Designing an antibody Fv against a DUF4258 protein

An aspartate on a loop of the target, a bacterial DUF4258 domain-containing protein, faces both chains of the starting antibody, pairing with a heavy-chain lysine and a light-chain arginine. All structures and binding effects described here come from computer prediction, not laboratory measurement.

Target sequence: MNDIVAIVKKIKNRQYEFSKHAVDQTISRDISVSEVEQAISDNAVIIEDYPNDKYGPSCLILGYTQNGRPLHIQCSYPSRWLIKIITLYQPNPELWLENRVRKSK

Starting Fv: VH: QVQLQQSDAELVKPGASVKISCKASGYNSILYAMHWVKQKPEQGLEWIGYIFQLFDIIKYNEKFKGKATLTADKSSSTAYMQLNSLTSEDSAVYFCKMQGERYWGQGTTLTVSS VL: DIVMTQSQKFMSTSLGNRVSVTCKASQNVDNYLAWFQQKPGQSPKTLIYSYGWRHSGVPDRFTGSGSGTDFTLTINNVQSEDLAEYFCQQYKSFPRTFGGGTKLEIK

The predicted pose of the binder on its target:
Amino acid sequence: MNDIVAIVKKIKNRQYEFSKHAVDQTISRDISVSEVEQAISDNAVIIEDYPNDKYGPSCLILGYTQNGRPLHIQCSYPSRWLIKIITLYQPNPELWLENRVRKSK
Amino acid sequence: QVQLQQSDAELVKPGASVKISCKASGYNSILYAMHWVKQKPEQGLEWIGYIFQLFDIIKYNEKFKGKATLTADKSSSTAYMQLNSLTSEDSAVYFCKMQGERYWGQGTTLTVSS
Amino acid sequence: DIVMTQSQKFMSTSLGNRVSVTCKASQNVDNYLAWFQQKPGQSPKTLIYSYGWRHSGVPDRFTGSGSGTDFTLTINNVQSEDLAEYFCQQYKSFPRTFGGGTKLEIK
């Protein structure tokens, strides 16, 4: 089972948690828990890998809410018992091509 | 669809306290932060703070610490904002706004009159 | 606190015209900029998140642009129902702060 499929299954089974930092970001960035669950669905994709991130090994997921809102969600890999949501935001179009690829400077 | 129903307008004397309610209907309000905003004519909008029952978090704008107290009742899906030691500067329309929602409460007009 | 400035307090336009409402942040807010519409006697409602993402149900004639410190809400083909006050808000950091508003009149 590849990582995105395993992550989606864990999110569906409520096998995840928010870091304290990510809780603050959901509120400040106006992104609900429901929107996170909508975005990490069967159409979600891992777009970046962070094996040496300061918050431990993690990846960046691109997903869309039911209303079509694009979200980037950084989370731990599915080898953890609970997926840890580390950070989340709506991608800045100035920094990301089609919400997926970092733009060159 | 979420609906946010606020309590009726208030006319109060300086020094009094008032408690404004915001009742959510349509889904479980404990899963979402409830924000409060003050609007004065000519002075615009000010964010007061939020209460988020799911994580037991309350955060205030520093300008409103001691002025506003945010609470909520899970069984009635109602959030409350109490305003203390009222002065004419507290005369405004106060709105509740649920995290992630497009629509705000209808507003509660507070008039503090000597 | 991050100060949000809308230098145009009032704007007048005619039906069918294009109008642009500007908003400047006192420091970089990245894409964490929202636009709200408040019609006379009503509460505000969200038009745009992430400076350019239209909320569901918002007409395509509303577009947002900019980033960092300088943002613009553009209303194409202005309609009579667009008579309102428009506010920007930053949501990069607490406290969330609003611009002073721009009242759009249709002559």
């Amino acid at each position: 089972m590849n990582d995105i499929v395993a992550i989606v299954k864990k999110i569906k089974n409520r096998q995840y948690e928010f870091s304290k930092h990510a809780v603050d970001q959901t509120i400040s960035r106006d992104i609900s828990v429901s929107e996170v669950e909508q975005a990490i669905s069967d159409n979600a994709v891992i777009i970046e890998d962070y094996p040496n991130d300061k918050y431990g090994p993690s990846c960046l997921i691109l997903g869309y809410t039911q209303n079509g809102r694009p979200l980037h969600i950084q989370c731990s890999y599915p080898s953890r018992w609970l997926i840890k949501i580390i950070t989340l935001y709506q991608p800045n179009p100035e920094l990301w091509l089609e919400n997926r690829v970092r733009k060159s400077k | 669809q979420v609906q946010l129903q606020q309590s009726d307008a208030e006319l109060v004397k300086p020094g009094a306290s008032v408690k404004i309610s915001c009742k959510a209907s349509g889904y479980n309000s404990i899963l979402y932060a409830m924000h409060w905003v003050k609007q004065k004519p000519e002075q615009g909008l000010e964010w007061i703070g939020y209460i988020f029952q799911l994580f037991d978090i309350i955060k205030y704008n520093e300008k409103f610490k001691g002025k506003a107290t945010l609470t909520a009742d899970k069984s009635s899906s109602t959030a409350y904002m109490q305003l203390n030691s009222l002065t004419s500067e507290d005369s405004a329309v106060y709105f509740c706004k649920m995290q992630g929602e497009r629509y705000w409460g209808q507003g509660t007009t507070l008039t503090v009159s000597s | 606190d991050i100060v949000m400035t809308q230098s145009q307090k009032f704007m007048s336009t005619s039906l069918g015209n294009r109008v642009s409402v500007t908003c400047k942040a006192s420091q970089n807010v990245d894409n964490y900029l929202a636009w709200f519409q408040q019609k006379p006697g009503q509460s505000p409602k969200t038009l745009i998140y992430s400076y350019g993402w239209r909320h569901s149900g918002v007409p395509d004639r509303f577009t947002g642009s900019g980033s960092g410190t300088d943002f613009t809400l553009t209303i194409n083909n202005v309609q009579s129902e667009d008579l309102a006050e428009y506010f920007c808000q930053q949501y990069k950091s607490f406290p969330r702060t609003f611009g002073g508003g721009t009242k759009l009149e249709i002559k």

Binder residues carry H: or L: for the heavy or light chain, and target residues have no prefix. Numbering is sequential along each chain. The aspartate is D30, and its partners are H:K97 and L:R96. Nearby, heavy-chain aromatics rest on V23 and I27 in a helix, while the light chain meets R29 and the regions around R69 and Q90. Each candidate is made from, and compared with, the best design so far, called the parent.

L:Y32→R, in CDR-L1, is predicted to be detrimental to binding. The tyrosine lies against R29 and hydrogen-bonds to it. The arginine finds hydrogen bonds to S28 but puts its positive charge beside that of R29, and neighbouring L:N31 loses Q90 and N92. Repulsion plausibly outweighs the new bonds, and the starting design remains the parent.

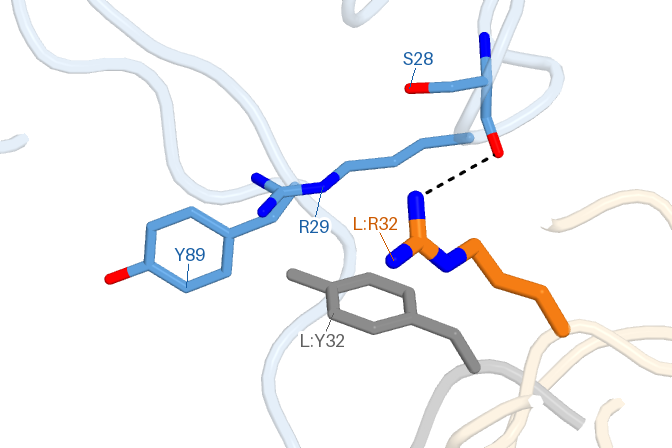
L:Y32→R beside S28, R29 and Y89, with the old side chain gray, the new one orange and target residues blue. Throughout, dashed lines are the polar contacts of just the one model drawn; a bond that most other predictions lack is treated as absent in the text.

If H:G100→N in CDR-H3 and L:W53→F in CDR-L2 are applied, binding is expected to go down. The asparagine keeps glycine's backbone hydrogen bond to D30 and adds bonds to the D30 backbone and E35. The phenylalanine touches G68, R69, P70 and Q90, as the tryptophan does, but framework residue L:Y49 loses D30. That loss or the smaller ring may be responsible, and the pair is dropped.

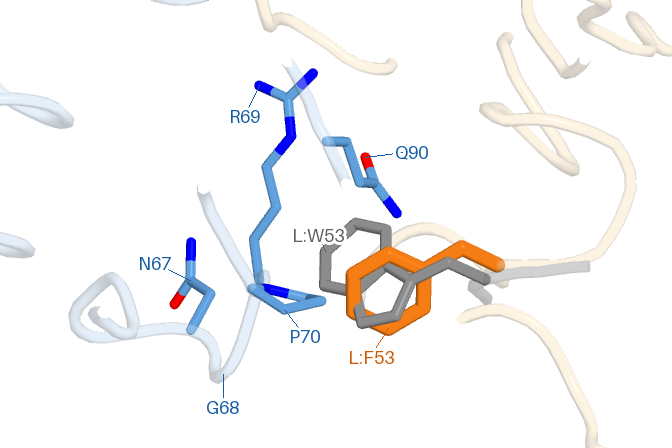
L:W53→F with G68, R69, P70 and Q90.

The CDR-H3 substitutions H:Q99→M and H:G100→Y severely compromise predicted affinity. The candidate has no reliable bound structure, so only the parent offers clues. There, H:Q99 hydrogen-bonds to the backbone of T26 and I31, which methionine's side chain cannot reproduce. A tyrosine may also crowd the place where glycine approaches D30.

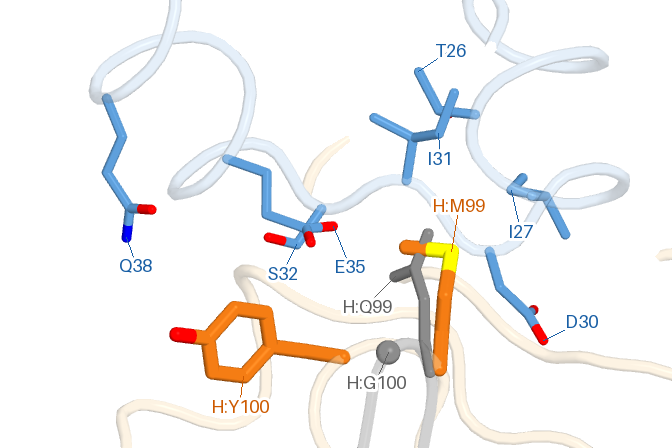
H:Q99→M and H:G100→Y with T26, D30, I31, S32 and E35.

L:S50→Y with L:S56→H, both in CDR-L2, is computed to be detrimental relative to the parent. The tyrosine keeps serine's contact with Q90 and adds a hydrogen bond to its backbone, while the histidine only grazes N67, on which L:S56 rests. L:N31 loses its own bond to the Q90 backbone, and L:Y49 its bond to D30. The new hydrogen bond thus looks more like an exchange than a gain.

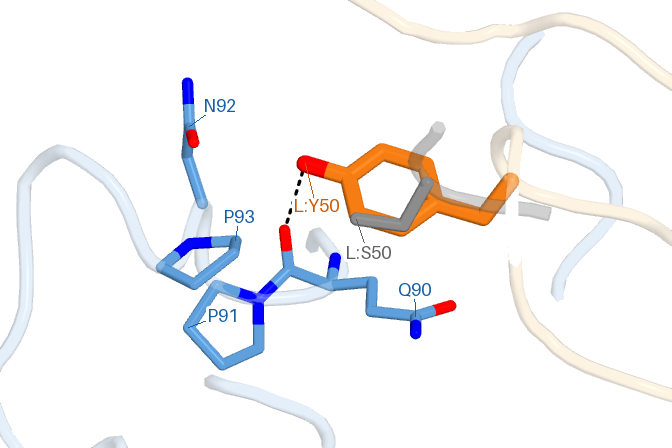
L:S50→Y with Q90, P91, N92 and P93.

If H:Y50→R is made in CDR-H2, predicted binding falls sharply. The tyrosine lies against I27, whereas the arginine candidate cannot be placed on the target with confidence. A flexible, charged side chain is probably a poor replacement for a ring beside this hydrophobic residue.

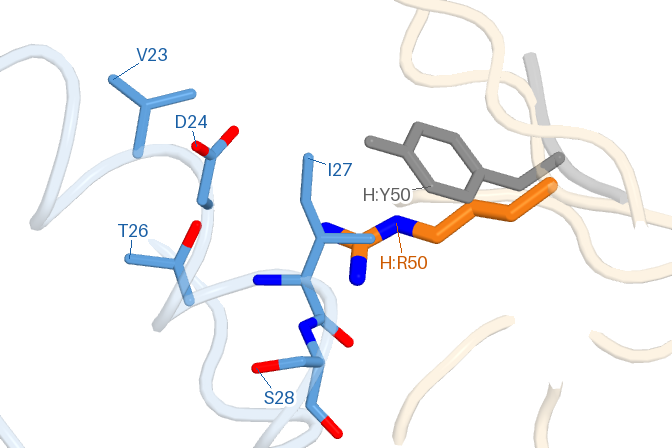
H:Y50→R laid onto the parent's pose, near V23, T26 and I27.

Together, H:L31→Q in CDR-H1 and H:L54→F in CDR-H2 boost modelled affinity. H:L31 has no lasting target contact, and H:L54 only brushes V33. The glutamine settles against V33 and S34, forms a backbone-to-backbone hydrogen bond with V33 and also bonds to E37. The phenylalanine covers F18 and V33, and neighbouring aromatics gain contacts too. Both substitutions appear to put underused positions to work, so neither takes sole credit. This candidate becomes the parent.

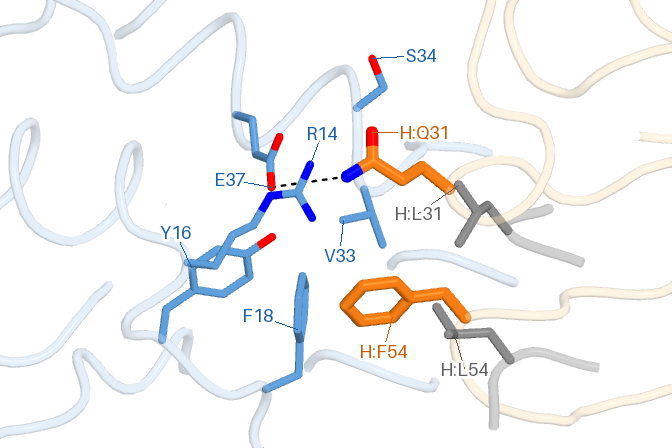
H:L31→Q and H:L54→F with F18, V33, S34 and E37.

H:Y50→L with H:F52→W, in CDR-H2, is predicted to harm binding. The leucine still meets I27, and the tryptophan adds T26 and S32 to phenylalanine's contacts with I27 and V33. However, H:Q31 loses its backbone bond with V33 and its packing on V33 and S34. The larger ring may gain its surface by displacing a useful neighbour.

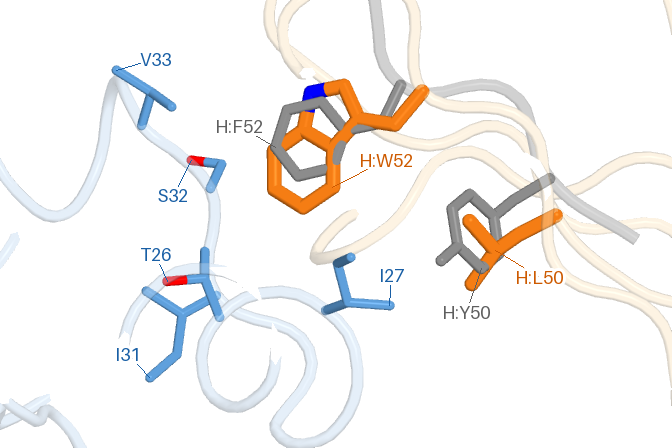
H:Y50→L and H:F52→W with T26, I27, S32 and V33.

If H:F54→W and L:Y32→W are applied, binding is expected to stay about flat. The heavy-chain tryptophan keeps V33 and trades F18 for R14. The light-chain tryptophan still lies against R29 but lacks tyrosine's hydrogen bond. Aromatic packing may be what matters at both positions, although opposing effects could cancel. The parent is kept.

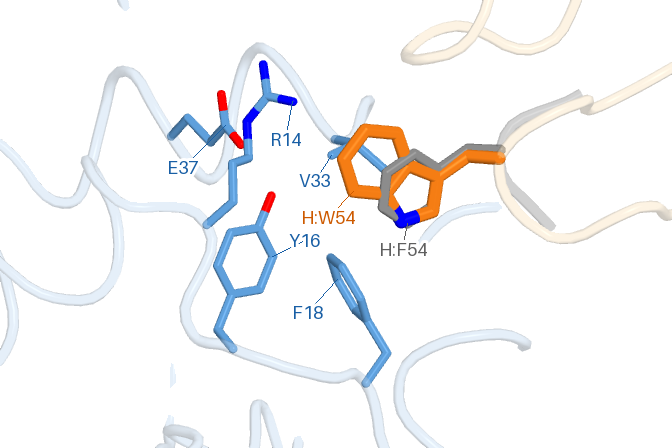
H:F54→W with R14, Y16, F18 and V33.

The CDR-H3 substitutions H:G100→S and H:R102→H raise predicted affinity. In this parent the glycine hardly reaches D30, whereas the serine hydrogen-bonds to both D30 and E35. Neither arginine nor histidine at H:102 has a steady target contact, so any effect there is presumably indirect. The serine is the more visible explanation, but the comparison does not isolate it. Both are carried forward.

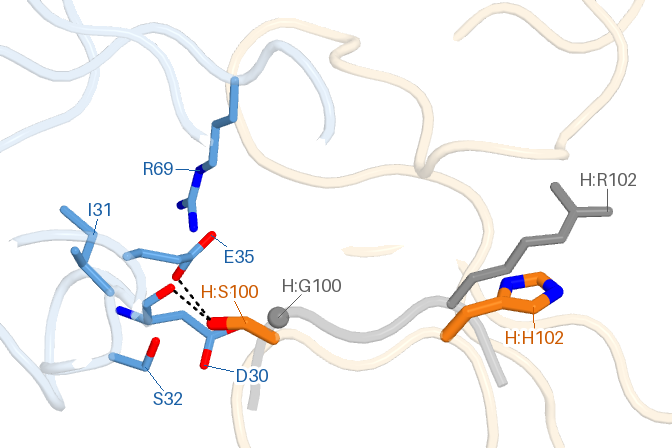
H:G100→S and H:R102→H with D30, S32, E35 and R69.

L:F94→L, in CDR-L3, is computed to be beneficial for binding. The phenylalanine presses on I27 and the leucine scarcely reaches it, so local packing does not explain the gain. Meanwhile L:R96 recovers the salt bridge to D30 seen in the starting design. The smaller side chain may give that arginine room to settle, and it joins the parent.

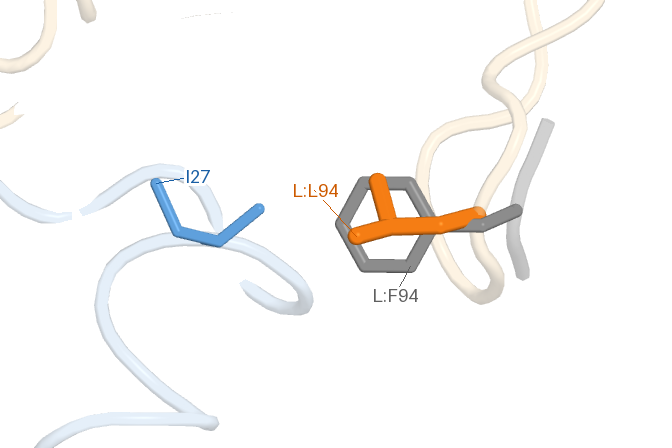
L:F94→L beside I27.

If H:F54→L is combined with L:K92→P in CDR-L3, modelled binding goes down. The parent's phenylalanine now spans R14, Y16, F18 and V33, of which leucine keeps only V33. H:Q31 also loses its backbone bond with V33, though CDR-H3 gains contacts. Lysine and proline alike only skim S28. Lost aromatic coverage is a likely cause, but proline could also strain its loop.

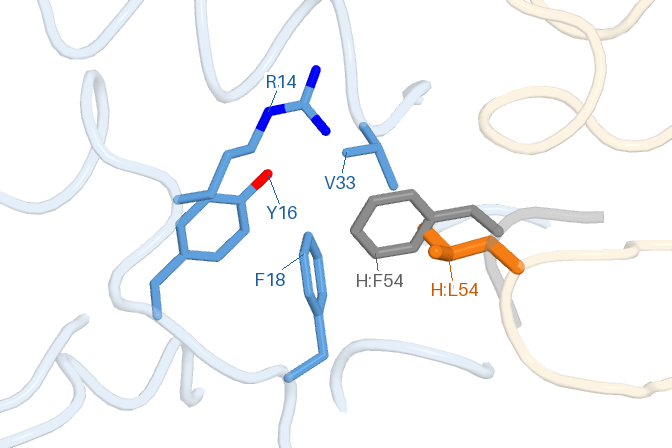
H:F54→L with R14, Y16, F18 and V33.

The H:S100→D substitution leaves predicted affinity about the same. Serine's hydrogen bond to E35 gives way to one with S32, and the new carboxylate sits near the negative charge of E35. The new contacts may offset that repulsion. The parent keeps its serine.

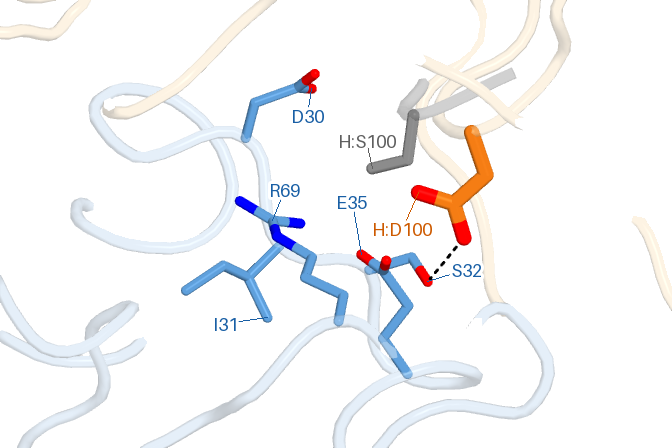
H:S100→D with D30, S32 and E35.

H:S100→G is expected to be roughly neutral for binding. Restoring glycine exchanges the E35 hydrogen bond for a backbone bond to D30. The serine stays in the parent but seems dispensable, which cautions against crediting it alone for the earlier gain alongside H:R102→H.

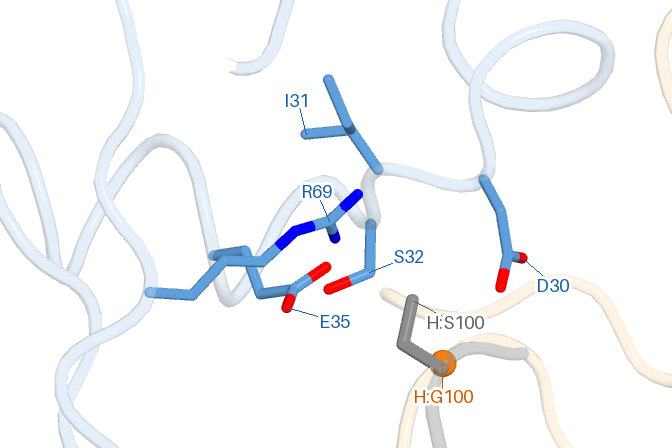
H:S100→G with D30, S32 and E35.

If H:F54→L is paired with L:Y91→E in CDR-L3, computed binding drops steeply. No trustworthy complex emerges. In the parent, L:Y91 lies against R29 and D30, so glutamate would remove a ring and bring negative charge near D30. That may compound the loss of the H:F54 ring over Y16 and F18.

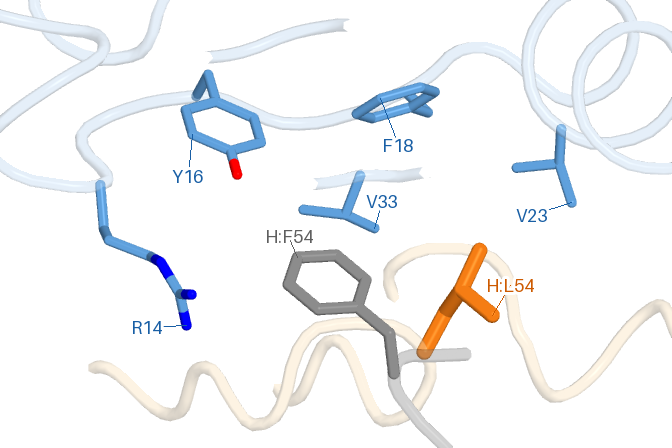
H:F54→L with R14, Y16, F18, V23 and V33.

H:A33→F in CDR-H1 together with L:Y91→N greatly compromises predicted affinity. Again the bound arrangement is uncertain. The alanine sits just within reach of I27, where phenylalanine may not fit, and asparagine probably cannot cover R29 and D30 as tyrosine does. Either substitution could be responsible, and the parent stands.

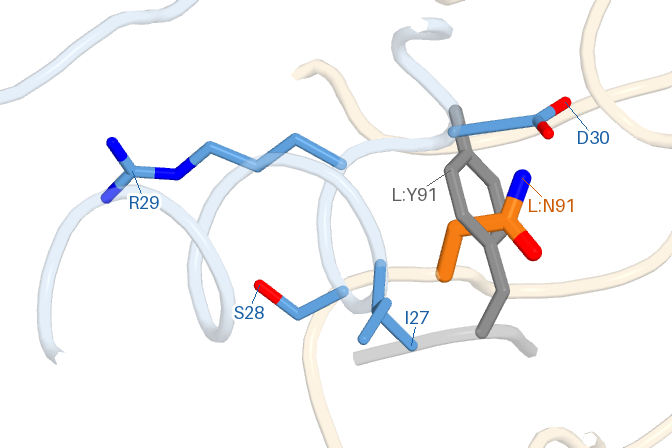
L:Y91→N with I27, S28, R29 and D30.

The best design carries H:L31→Q, H:L54→F, H:G100→S, H:R102→H and L:F94→L. It is predicted to bind far better than the start, with a confidently modelled interface.

Final Fv: VH: QVQLQQSDAELVKPGASVKISCKASGYNSIQYAMHWVKQKPEQGLEWIGYIFQFFDIIKYNEKFKGKATLTADKSSSTAYMQLNSLTSEDSAVYFCKMQSEHYWGQGTTLTVSS VL: DIVMTQSQKFMSTSLGNRVSVTCKASQNVDNYLAWFQQKPGQSPKTLIYSYGWRHSGVPDRFTGSGSGTDFTLTINNVQSEDLAEYFCQQYKSLPRTFGGGTKLEIK

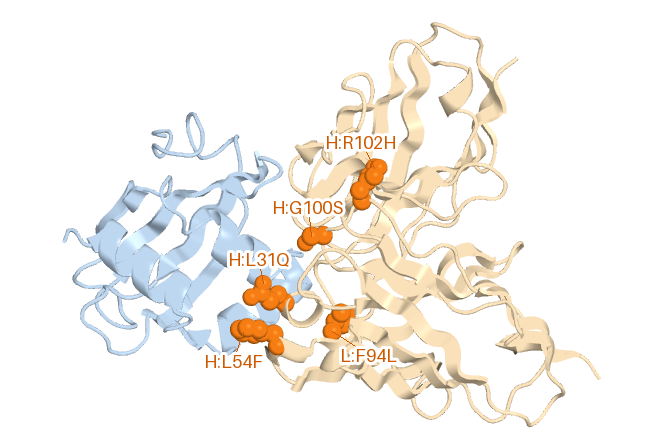
The final complex, with the target pale blue, the binder pale orange and side chains that differ from the start as orange spheres.

Against this target, the predictions favor aromatic cover around a polar centre. H:Y50 and H:F52 cover I27, H:F55 meets V23 and T26, and a ring at H:54 reaches the patch around F18 and V33. On the light chain, L:Y91 and an aromatic at L:32 lie against R29, while L:W53 spans G68 to P70. The polar contacts call for H:Q99 at the backbone of T26 and I31, H:Q31 at V33 and E37, and the positive L:R96 at D30, with leucine preferred to phenylalanine at nearby L:94. Serine, glycine and aspartate serve about equally at H:100.

The predictions disfavor arginine at L:32, beside R29, and especially at H:50, beside I27. With less certainty, because the evidence comes from paired substitutions, they also argue against replacing H:Q99 or L:Y91, shrinking H:F54 or L:W53, and adding larger rings at H:33, H:52, H:100 or L:50.